# Fitting a nanobody to glycine cleavage system protein H

A tryptophan near the start of the chain was the bulkiest residue in this site on glycine cleavage system protein H from Antrihabitans. Around it lay a threonine-rich stretch and a short helix. The binder was a nanobody of 118 residues. All structures and binding effects described here were computed, so they remain predictions without experimental measurement.

Target sequence: MATQNWLTVATSTNYFDVPLRISMMPVVAQQIGAVSAVDLPRVGSVVEAGAQCGVVVSAGESTGLYSPVTGRVTIVNDAVSSDPGLAAADPTGAGWLFAVLPSRG

Starting nanobody: QVQLVESGGGLVQPGGSLRLSCVDSRSISDYYDRNWYRQAPGKERELVAALSRYGGAYYADSVKGRFTISRDNAKNTVYLQMRDLKPEDTAVYYCNLEDLRDLNYNPWGQGTQVTVSS

Here is the predicted structure of the unmutated complex.
Amino acid sequence: MATQNWLTVATSTNYFDVPLRISMMPVVAQQIGAVSAVDLPRVGSVVEAGAQCGVVVSAGESTGLYSPVTGRVTIVNDAVSSDPGLAAADPTGAGWLFAVLPSRG
Amino acid sequence: QVQLVESGGGLVQPGGSLRLSCVDSRSISDYYDRNWYRQAPGKERELVAALSRYGGAYYADSVKGRFTISRDNAKNTVYLQMRDLKPEDTAVYYCNLEDLRDLNYNPWGQGTQVTVSS
């Protein structure tokens, strides 16, 4: 069974900009129907690379969201909480989901 | 300027397997997402699989469980392993790059033909 893992790092500048903004992959956003809900990790929580950290609902189906990085969630985008459709309509712009400060160990 | 070369297509019986390759012949960066699309005659091009540089993957419903996208950074190559091929998979397959830091940059290859017929 192939694993679906739709999230990526969408920092708009360079990889030195932290915290890293997490978004839906733009090509995935173009493929899925209207997003009606997202369930995102809470500010202050730790996400682990490859582990489920949320859920997205589109076309009446839920899909798990899996973190691309390990670190502490520092920001969750309130605009997407209010308007989940932004997550697919503008994933690397207004529709970013949450930001992570990566952990190094 | 990046140039992409797809290979590995061919004629195969239903139920068969093929592995497609996409090589960047000039230079490659771990900073790009890689995508496979296909286009059958008379149809619009469709996304088949995508691989983010962070290991995230997407598969279209029509290929889930049968196709696997992967990459070998040492060879600057992305693969599409296709198993249990069906006549509906007949198409020209294209790879493309996407730079999330510059969404206007998404070069395409010339494509490789896959034909599945009994």

Residues are numbered sequentially along each chain, without an antibody numbering scheme. In the starting model, binder Tyr58 in CDR2 rested against target Trp6, Val28 and Gln31, while the backbones of binder Ala57 and Tyr59 hydrogen-bonded to target Asn5 and Gln4. Each candidate carried swaps in the binder and was compared with the current lead, initially the starting design.

## 1. p.Gly56Asp and p.Leu103Ala

Together, p.Gly56Asp and p.Leu103Ala produced much looser predicted binding than the current lead. Binder Gly56 in CDR2 had grazed target Asn5 and Met25, and binder Leu103 in CDR3 had brushed target Thr92. The candidate could not be placed reliably and was dropped. Aspartate adds bulk and charge where glycine has neither, but the paired swaps left the cause open.

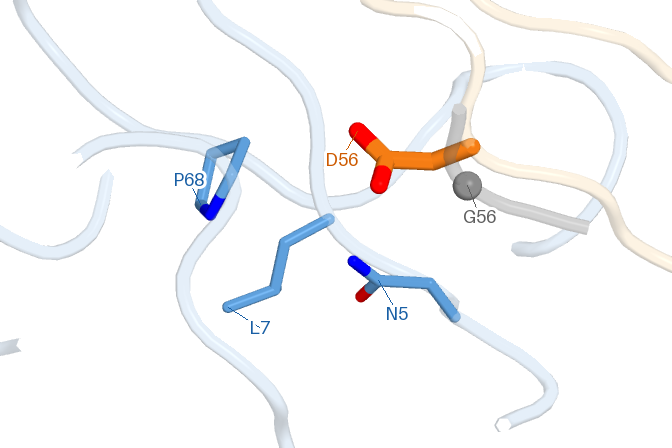
The p.Gly56Asp swap near target Asn5, Leu7 and Pro68, with the old side chain gray, the new one orange and target residues blue. Dashes in these pictures mark polar contacts in a single prediction; the text goes by what most predictions agree on, which may be fewer bonds.

## 2. p.Tyr31Arg and p.Gly56Tyr

The computed affinity of the p.Tyr31Arg and p.Gly56Tyr variant was far lower than the current lead's. Binder Tyr31 in CDR1 had made no lasting target contact, and the candidate had no dependable binding position. An aromatic ring might have crowded the space around Gly56, although the arginine could also have contributed. Neither swap was kept.

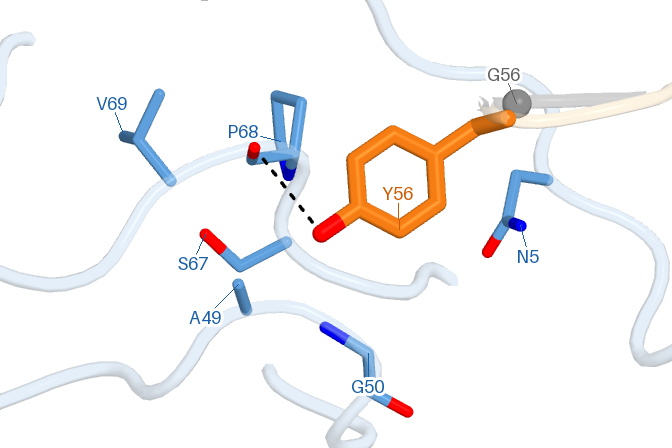
The p.Gly56Tyr swap with target Asn5, Ser67, Pro68 and Val69.

## 3. p.Asp33Thr

In the model, p.Asp33Thr appeared to impair binding severely, and it was discarded. Binder Asp33 in CDR1 had no persistent partner on the target, so lost contacts did not explain the result or the uncertain placement. Threonine branches close to the backbone and may have disturbed the loop.

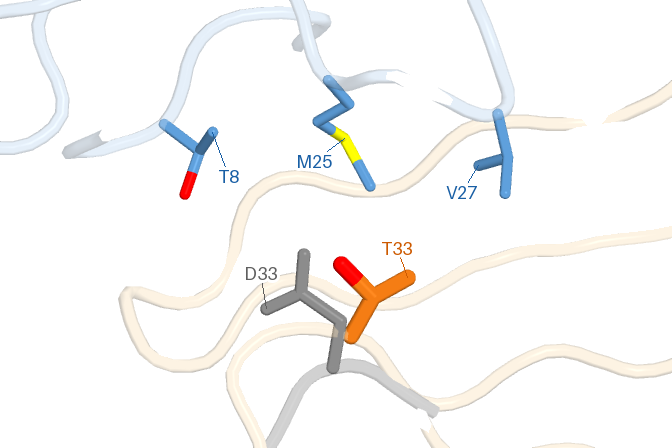
The p.Asp33Thr variant overlaid on the earlier design's pose, with target Thr8, Met25 and Val27.

## 4. p.Ser52Val

Introducing p.Ser52Val brought a steep decline in predicted binding. Binder Ser52 in CDR2 had lain against target Met25, whereas the valine variant found no convincing fit. Although methionine often suits a nonpolar neighbour, this position seemingly needed serine's small size or its hydroxyl. Serine stayed.

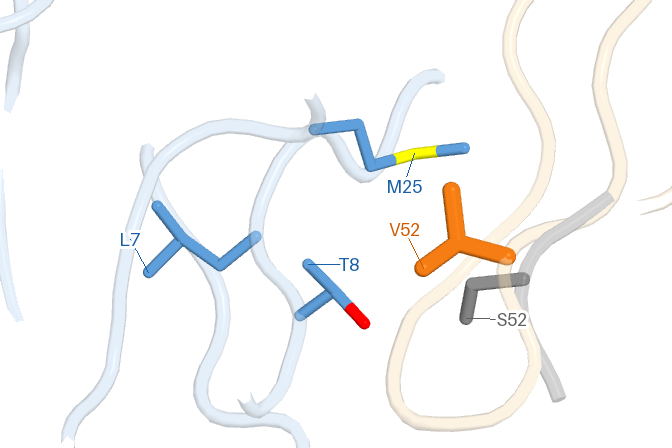
The p.Ser52Val variant overlaid on the earlier design's pose, with target Leu7, Thr8 and Met25.

## 5. p.Ala57Tyr and p.Arg101Ser

With p.Ala57Tyr and p.Arg101Ser, the expected affinity stayed about where it was. Binder Tyr57 kept alanine's backbone bond to target Asn5, lay along target Thr3, Gln4 and Asn5, and hydrogen-bonded to Thr3. In CDR3, binder Arg101 had skimmed target Thr11 and Thr13, while its serine replacement bonded to the backbone of target Ser12.

Binder Tyr59, however, lost its packing against target Ala2 and Gln4, perhaps offsetting those gains. The current lead was unchanged.

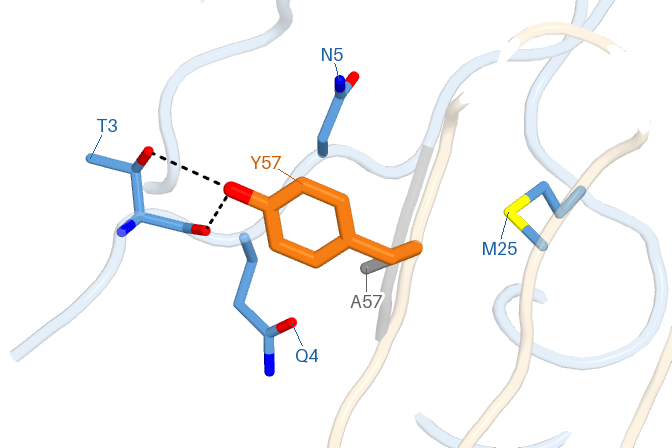
The p.Ala57Tyr swap beside target Thr3, Gln4, Asn5 and Met25.

## 6. p.Tyr31Leu and p.Tyr59His

The combination of p.Tyr31Leu and p.Tyr59His was a predicted affinity-reducing change. Binder Tyr59 had covered target Ala2 and Gln4, and the smaller, more polar histidine may have done so less well. With no trustworthy complex, its effect could not be separated from that of the swap at the noncontacting position 31. Both were set aside.

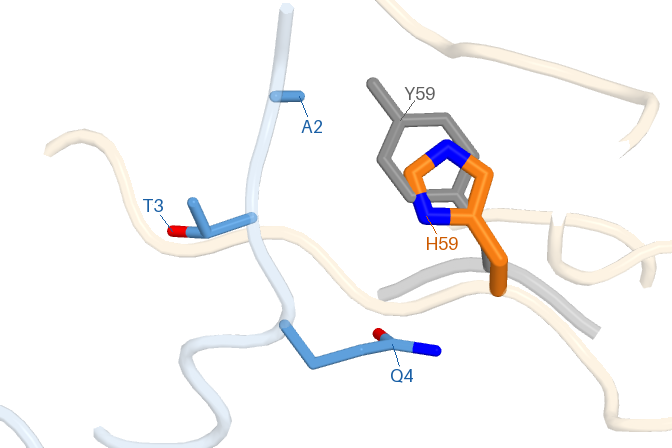
The p.Tyr59His swap beside target Ala2, Thr3 and Gln4.

## 7. p.Tyr54Ile and p.Ala57Ile

Compared with the current lead, p.Tyr54Ile and p.Ala57Ile produced much tighter modelled binding. In CDR2, binder Tyr54 had touched only target Val9, whereas Ile54 nestled against Thr8, Val9 and Pro68. Binder Ile57 preserved the backbone bond to target Asn5. Elsewhere, binder Asp33 gained a hydrogen bond to target Thr8, and binder Ser52 met Thr8 and bonded to the backbone of target Leu7.

A compact, nonpolar side chain at 54 plausibly let the loop settle closer to this target strand, although neither swap was tested alone. This candidate became the current lead.

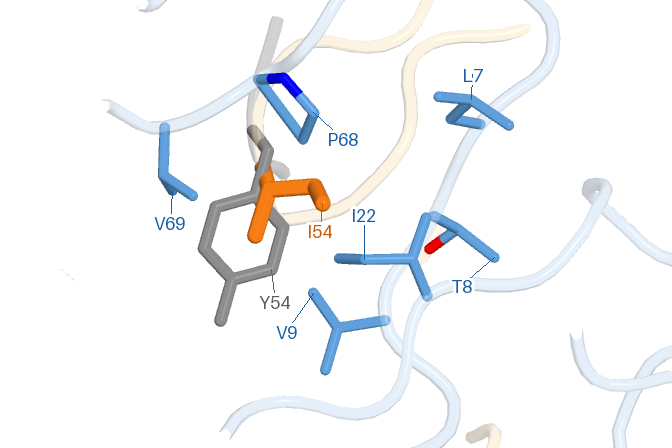
The p.Tyr54Ile swap among target Leu7, Thr8, Val9, Ile22 and Pro68.

## 8. p.Arg53Lys and p.Glu98Met

The p.Arg53Lys and p.Glu98Met variant seemingly had higher affinity, as computed against the current lead. Binder Arg53 in CDR2 had only glanced off target Thr8, Val9 and Thr11, while Lys53 settled against Val9. In CDR3, binder Glu98 had touched target Pro26, and Met98 reached Val27 as well.

Replacing a carboxylate with a flexible, nonpolar chain probably suited this hydrophobic part of the helix, though the credit remained shared. Both swaps were carried forward.

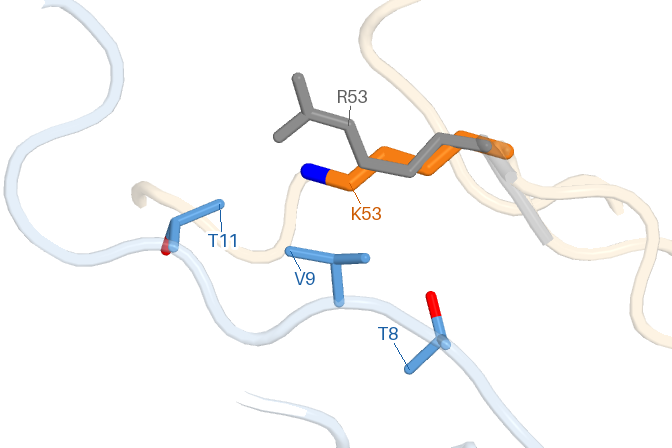
The p.Arg53Lys swap beside target Thr8, Val9 and Thr11.

## 9. p.Ile57Ala and p.Met98Ile

The pair p.Ile57Ala and p.Met98Ile appeared to impair predicted binding greatly, leaving no reliable complex. Alanine had supported the backbone bond to target Asn5 in the starting design, so that bond did not require isoleucine. The lost bulk at 57 may have mattered, or branched Ile98 may have fitted target Pro26 and Val27 less well than methionine. The current lead stood.

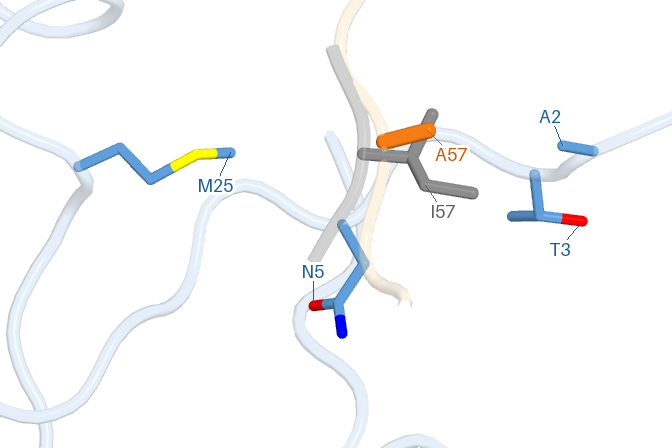
The p.Ile57Ala variant overlaid on the earlier design's pose, with target Ala2, Thr3, Asn5 and Met25.

## 10. p.Ser52Glu and p.Tyr59Arg

Introducing p.Ser52Glu and p.Tyr59Arg gave a large decline in expected binding, and no credible arrangement emerged. Binder Ser52 had sat against target Thr8 and Met25 while bonding to the Leu7 backbone, and binder Tyr59 had engaged target Ala2 and Gln4. Glutamate, like valine, may have been too large for position 52, but the arginine's share was unknown. Neither swap was retained.

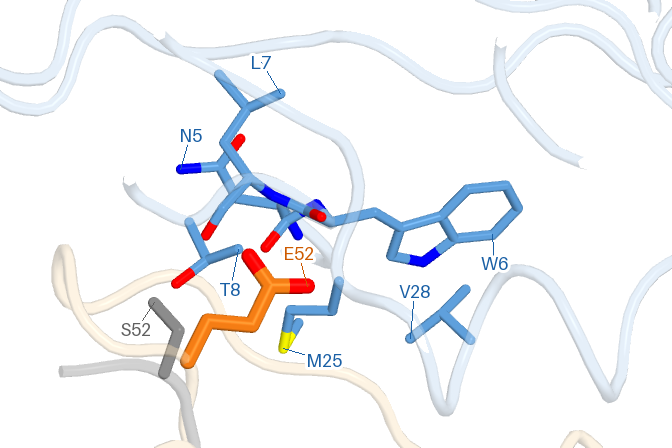
The p.Ser52Glu variant overlaid on the earlier design's pose, with target Trp6, Leu7, Thr8 and Met25.

## 11. p.Ile54Phe and p.Tyr58Phe

With p.Ile54Phe and p.Tyr58Phe, the computed affinity fell sharply. Binder Phe58 kept tyrosine's contacts with target Trp6 and Val28 and also touched Gln31. Binder Phe54 kept target Val9 but gave up Leu7, Thr8 and Pro68 for Tyr15. Binder Ser52 traded its bond to the target Leu7 backbone for one to Thr8, where it lost its packing and binder Asp33 lost its hydrogen bond.

This pattern suggested that a ring at 54, as in the starting design, kept the loop from seating closely. The candidate was dropped.

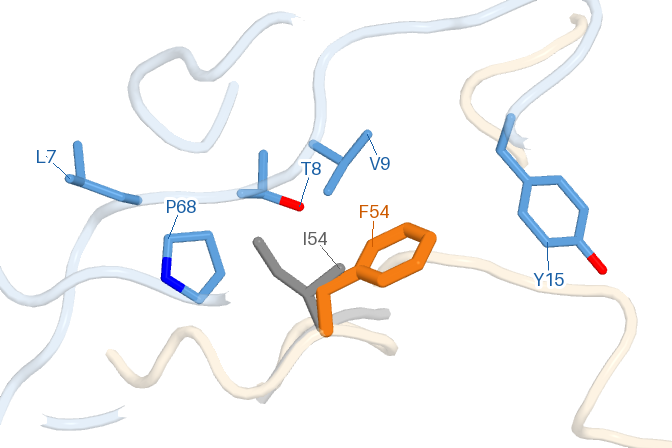
The p.Ile54Phe swap among target Leu7, Thr8, Val9, Tyr15 and Pro68.

## 12. p.Leu100Met

The p.Leu100Met swap was predicted to be an affinity-reducing change. Binder Leu100 in CDR3 had touched target Thr8, Thr11 and Pro26, with its backbone bonded to Thr11. Methionine retained only Pro26. Leucine's forked shape probably filled this space better than a slender chain, and it was kept.

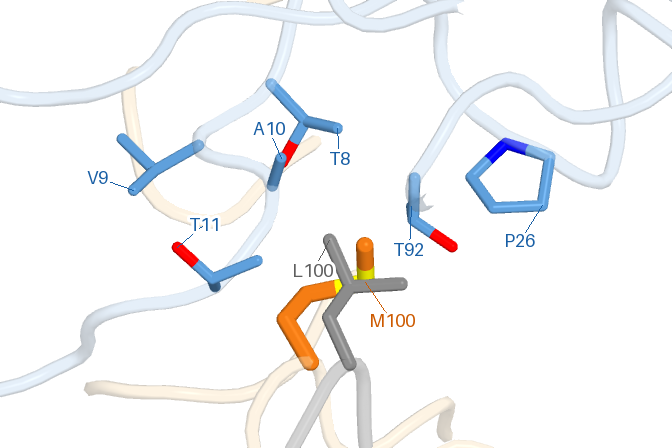
The p.Leu100Met swap near target Thr8, Thr11, Pro26 and Thr92.

## 13. p.Asp33Ser

Compared with the current lead, p.Asp33Ser produced tighter predicted binding. Binder residue 33 gave up its hydrogen bond to target Thr8 and instead rested against target Met25. Binder Tyr32 now lay against Thr8 and bonded to it through its backbone, while binder Asp30 bonded to target Ser12. Binder Lys53 and Ile54 lost contact with target Val9, and binder Leu100 with Thr8.

A small, uncharged residue may have let CDR1 settle more closely. Threonine's contrasting result could reflect its extra methyl group, though it was tested in a different background. This candidate became the current lead.

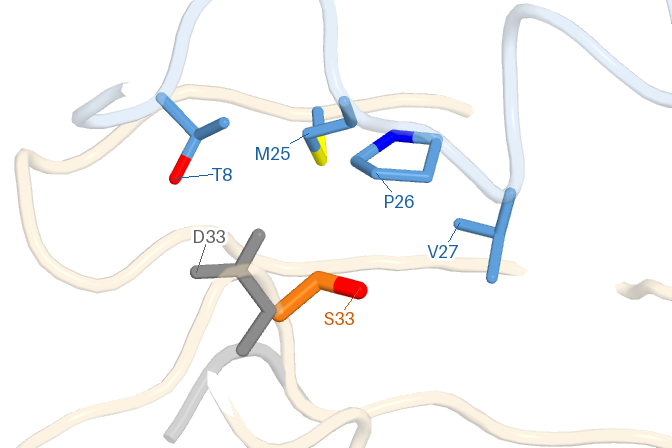
The p.Asp33Ser swap beside target Thr8, Met25, Pro26 and Val27.

## 14. p.Gly56Pro

The p.Gly56Pro variant's modelled affinity was far below the current lead's, and its placement was uncertain. Binder Gly56 had only brushed target Asn5, Leu7 and Met25, so its value presumably lay in its small size or backbone freedom. Proline removes both, and it was rejected.

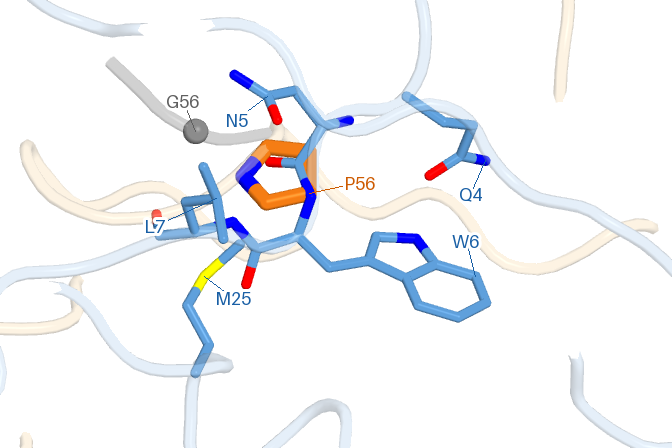
The p.Gly56Pro variant overlaid on the earlier design's pose, with target Asn5, Trp6, Leu7 and Met25.

## 15. p.Tyr32Leu and p.Ile54Leu

In the prediction, p.Tyr32Leu and p.Ile54Leu appeared to impair binding heavily, with no dependable fit. Binder Tyr32 had spanned target Thr8, Ala10, Pro26 and Thr92, also hydrogen-bonding to Thr92, and leucine lacks both its ring and its hydroxyl. Moving the branch at binder position 54 may also have spoiled the fit against target Leu7, Thr8 and Pro68. Either could have been responsible, and neither was kept.

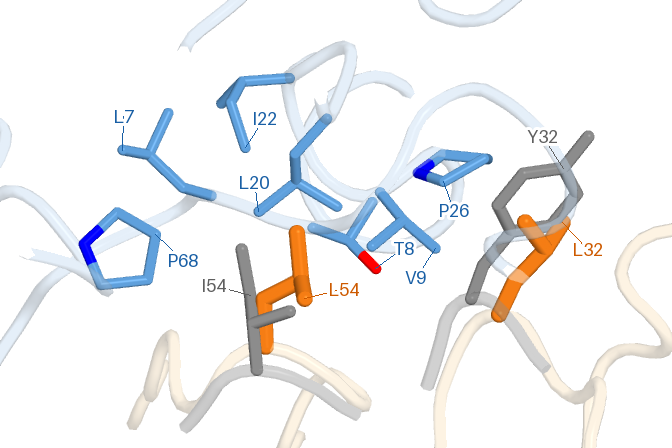
The p.Tyr32Leu and p.Ile54Leu variant overlaid on the earlier design's pose, with target Leu7, Thr8, Pro26 and Pro68.

## 16. p.Gly56Thr

Introducing p.Gly56Thr caused a large decline in computed binding. Glycine's light contacts with target Asn5, Leu7 and Met25 gave way to a complex that could not be modelled with confidence. Every replacement tried here added a side chain and restricted the backbone, suggesting that this position needed glycine. The current lead stood.

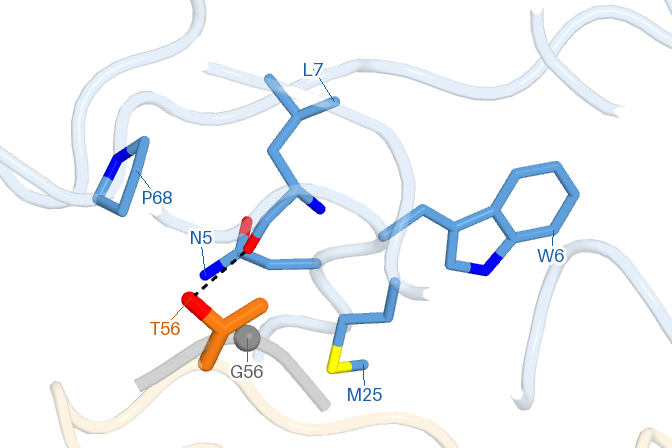
The p.Gly56Thr swap near target Asn5, Trp6, Leu7, Met25 and Pro68.

## The resulting design and the target's preferences

Candidate 13 was the best overall, carrying p.Asp33Ser, p.Arg53Lys, p.Tyr54Ile, p.Ala57Ile and p.Glu98Met. Its interface was modelled confidently, and its predicted binding far exceeded the starting design's.

Final nanobody: QVQLVESGGGLVQPGGSLRLSCVDSRSISDYYSRNWYRQAPGKERELVAALSKIGGIYYADSVKGRFTISRDNAKNTVYLQMRDLKPEDTAVYYCNLMDLRDLNYNPWGQGTQVTVSS

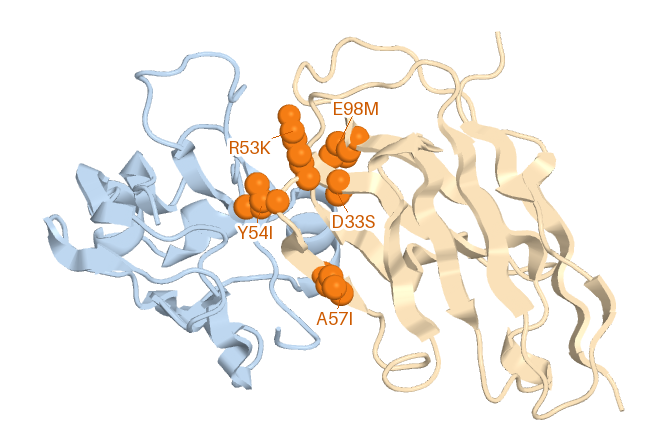
The whole final complex, with the target pale blue, the binder pale orange and side chains that differ from the start as orange spheres.

The predictions favored a close fit along the target's N-terminal strand. This came with isoleucine at binder position 54 against target Leu7, Thr8 and Pro68, a small serine at 52 bonding to the Leu7 backbone, and glycine at 56. Binder Ile57 and Tyr59 supplied backbone bonds to target Asn5 and Gln4, and an aromatic ring at 58 covered target Trp6.

Around the target helix, the models favored nonpolar surfaces, with binder Met98 against Pro26 and Val27 and framework Leu47 against Val27 and Gln31. They also favored the small, neutral Ser33 beside target Met25, the ring and hydroxyl of Tyr32 by target Thr92, and the branched Leu100 by target Thr11.

The clearest things to avoid, each predicted from a single swap, were proline or threonine at binder position 56, valine at 52, threonine at 33 and methionine at 100. Paired swaps argued more tentatively against an aromatic ring at 54, a charge at 52 or 98, and replacing Tyr32 or Tyr59.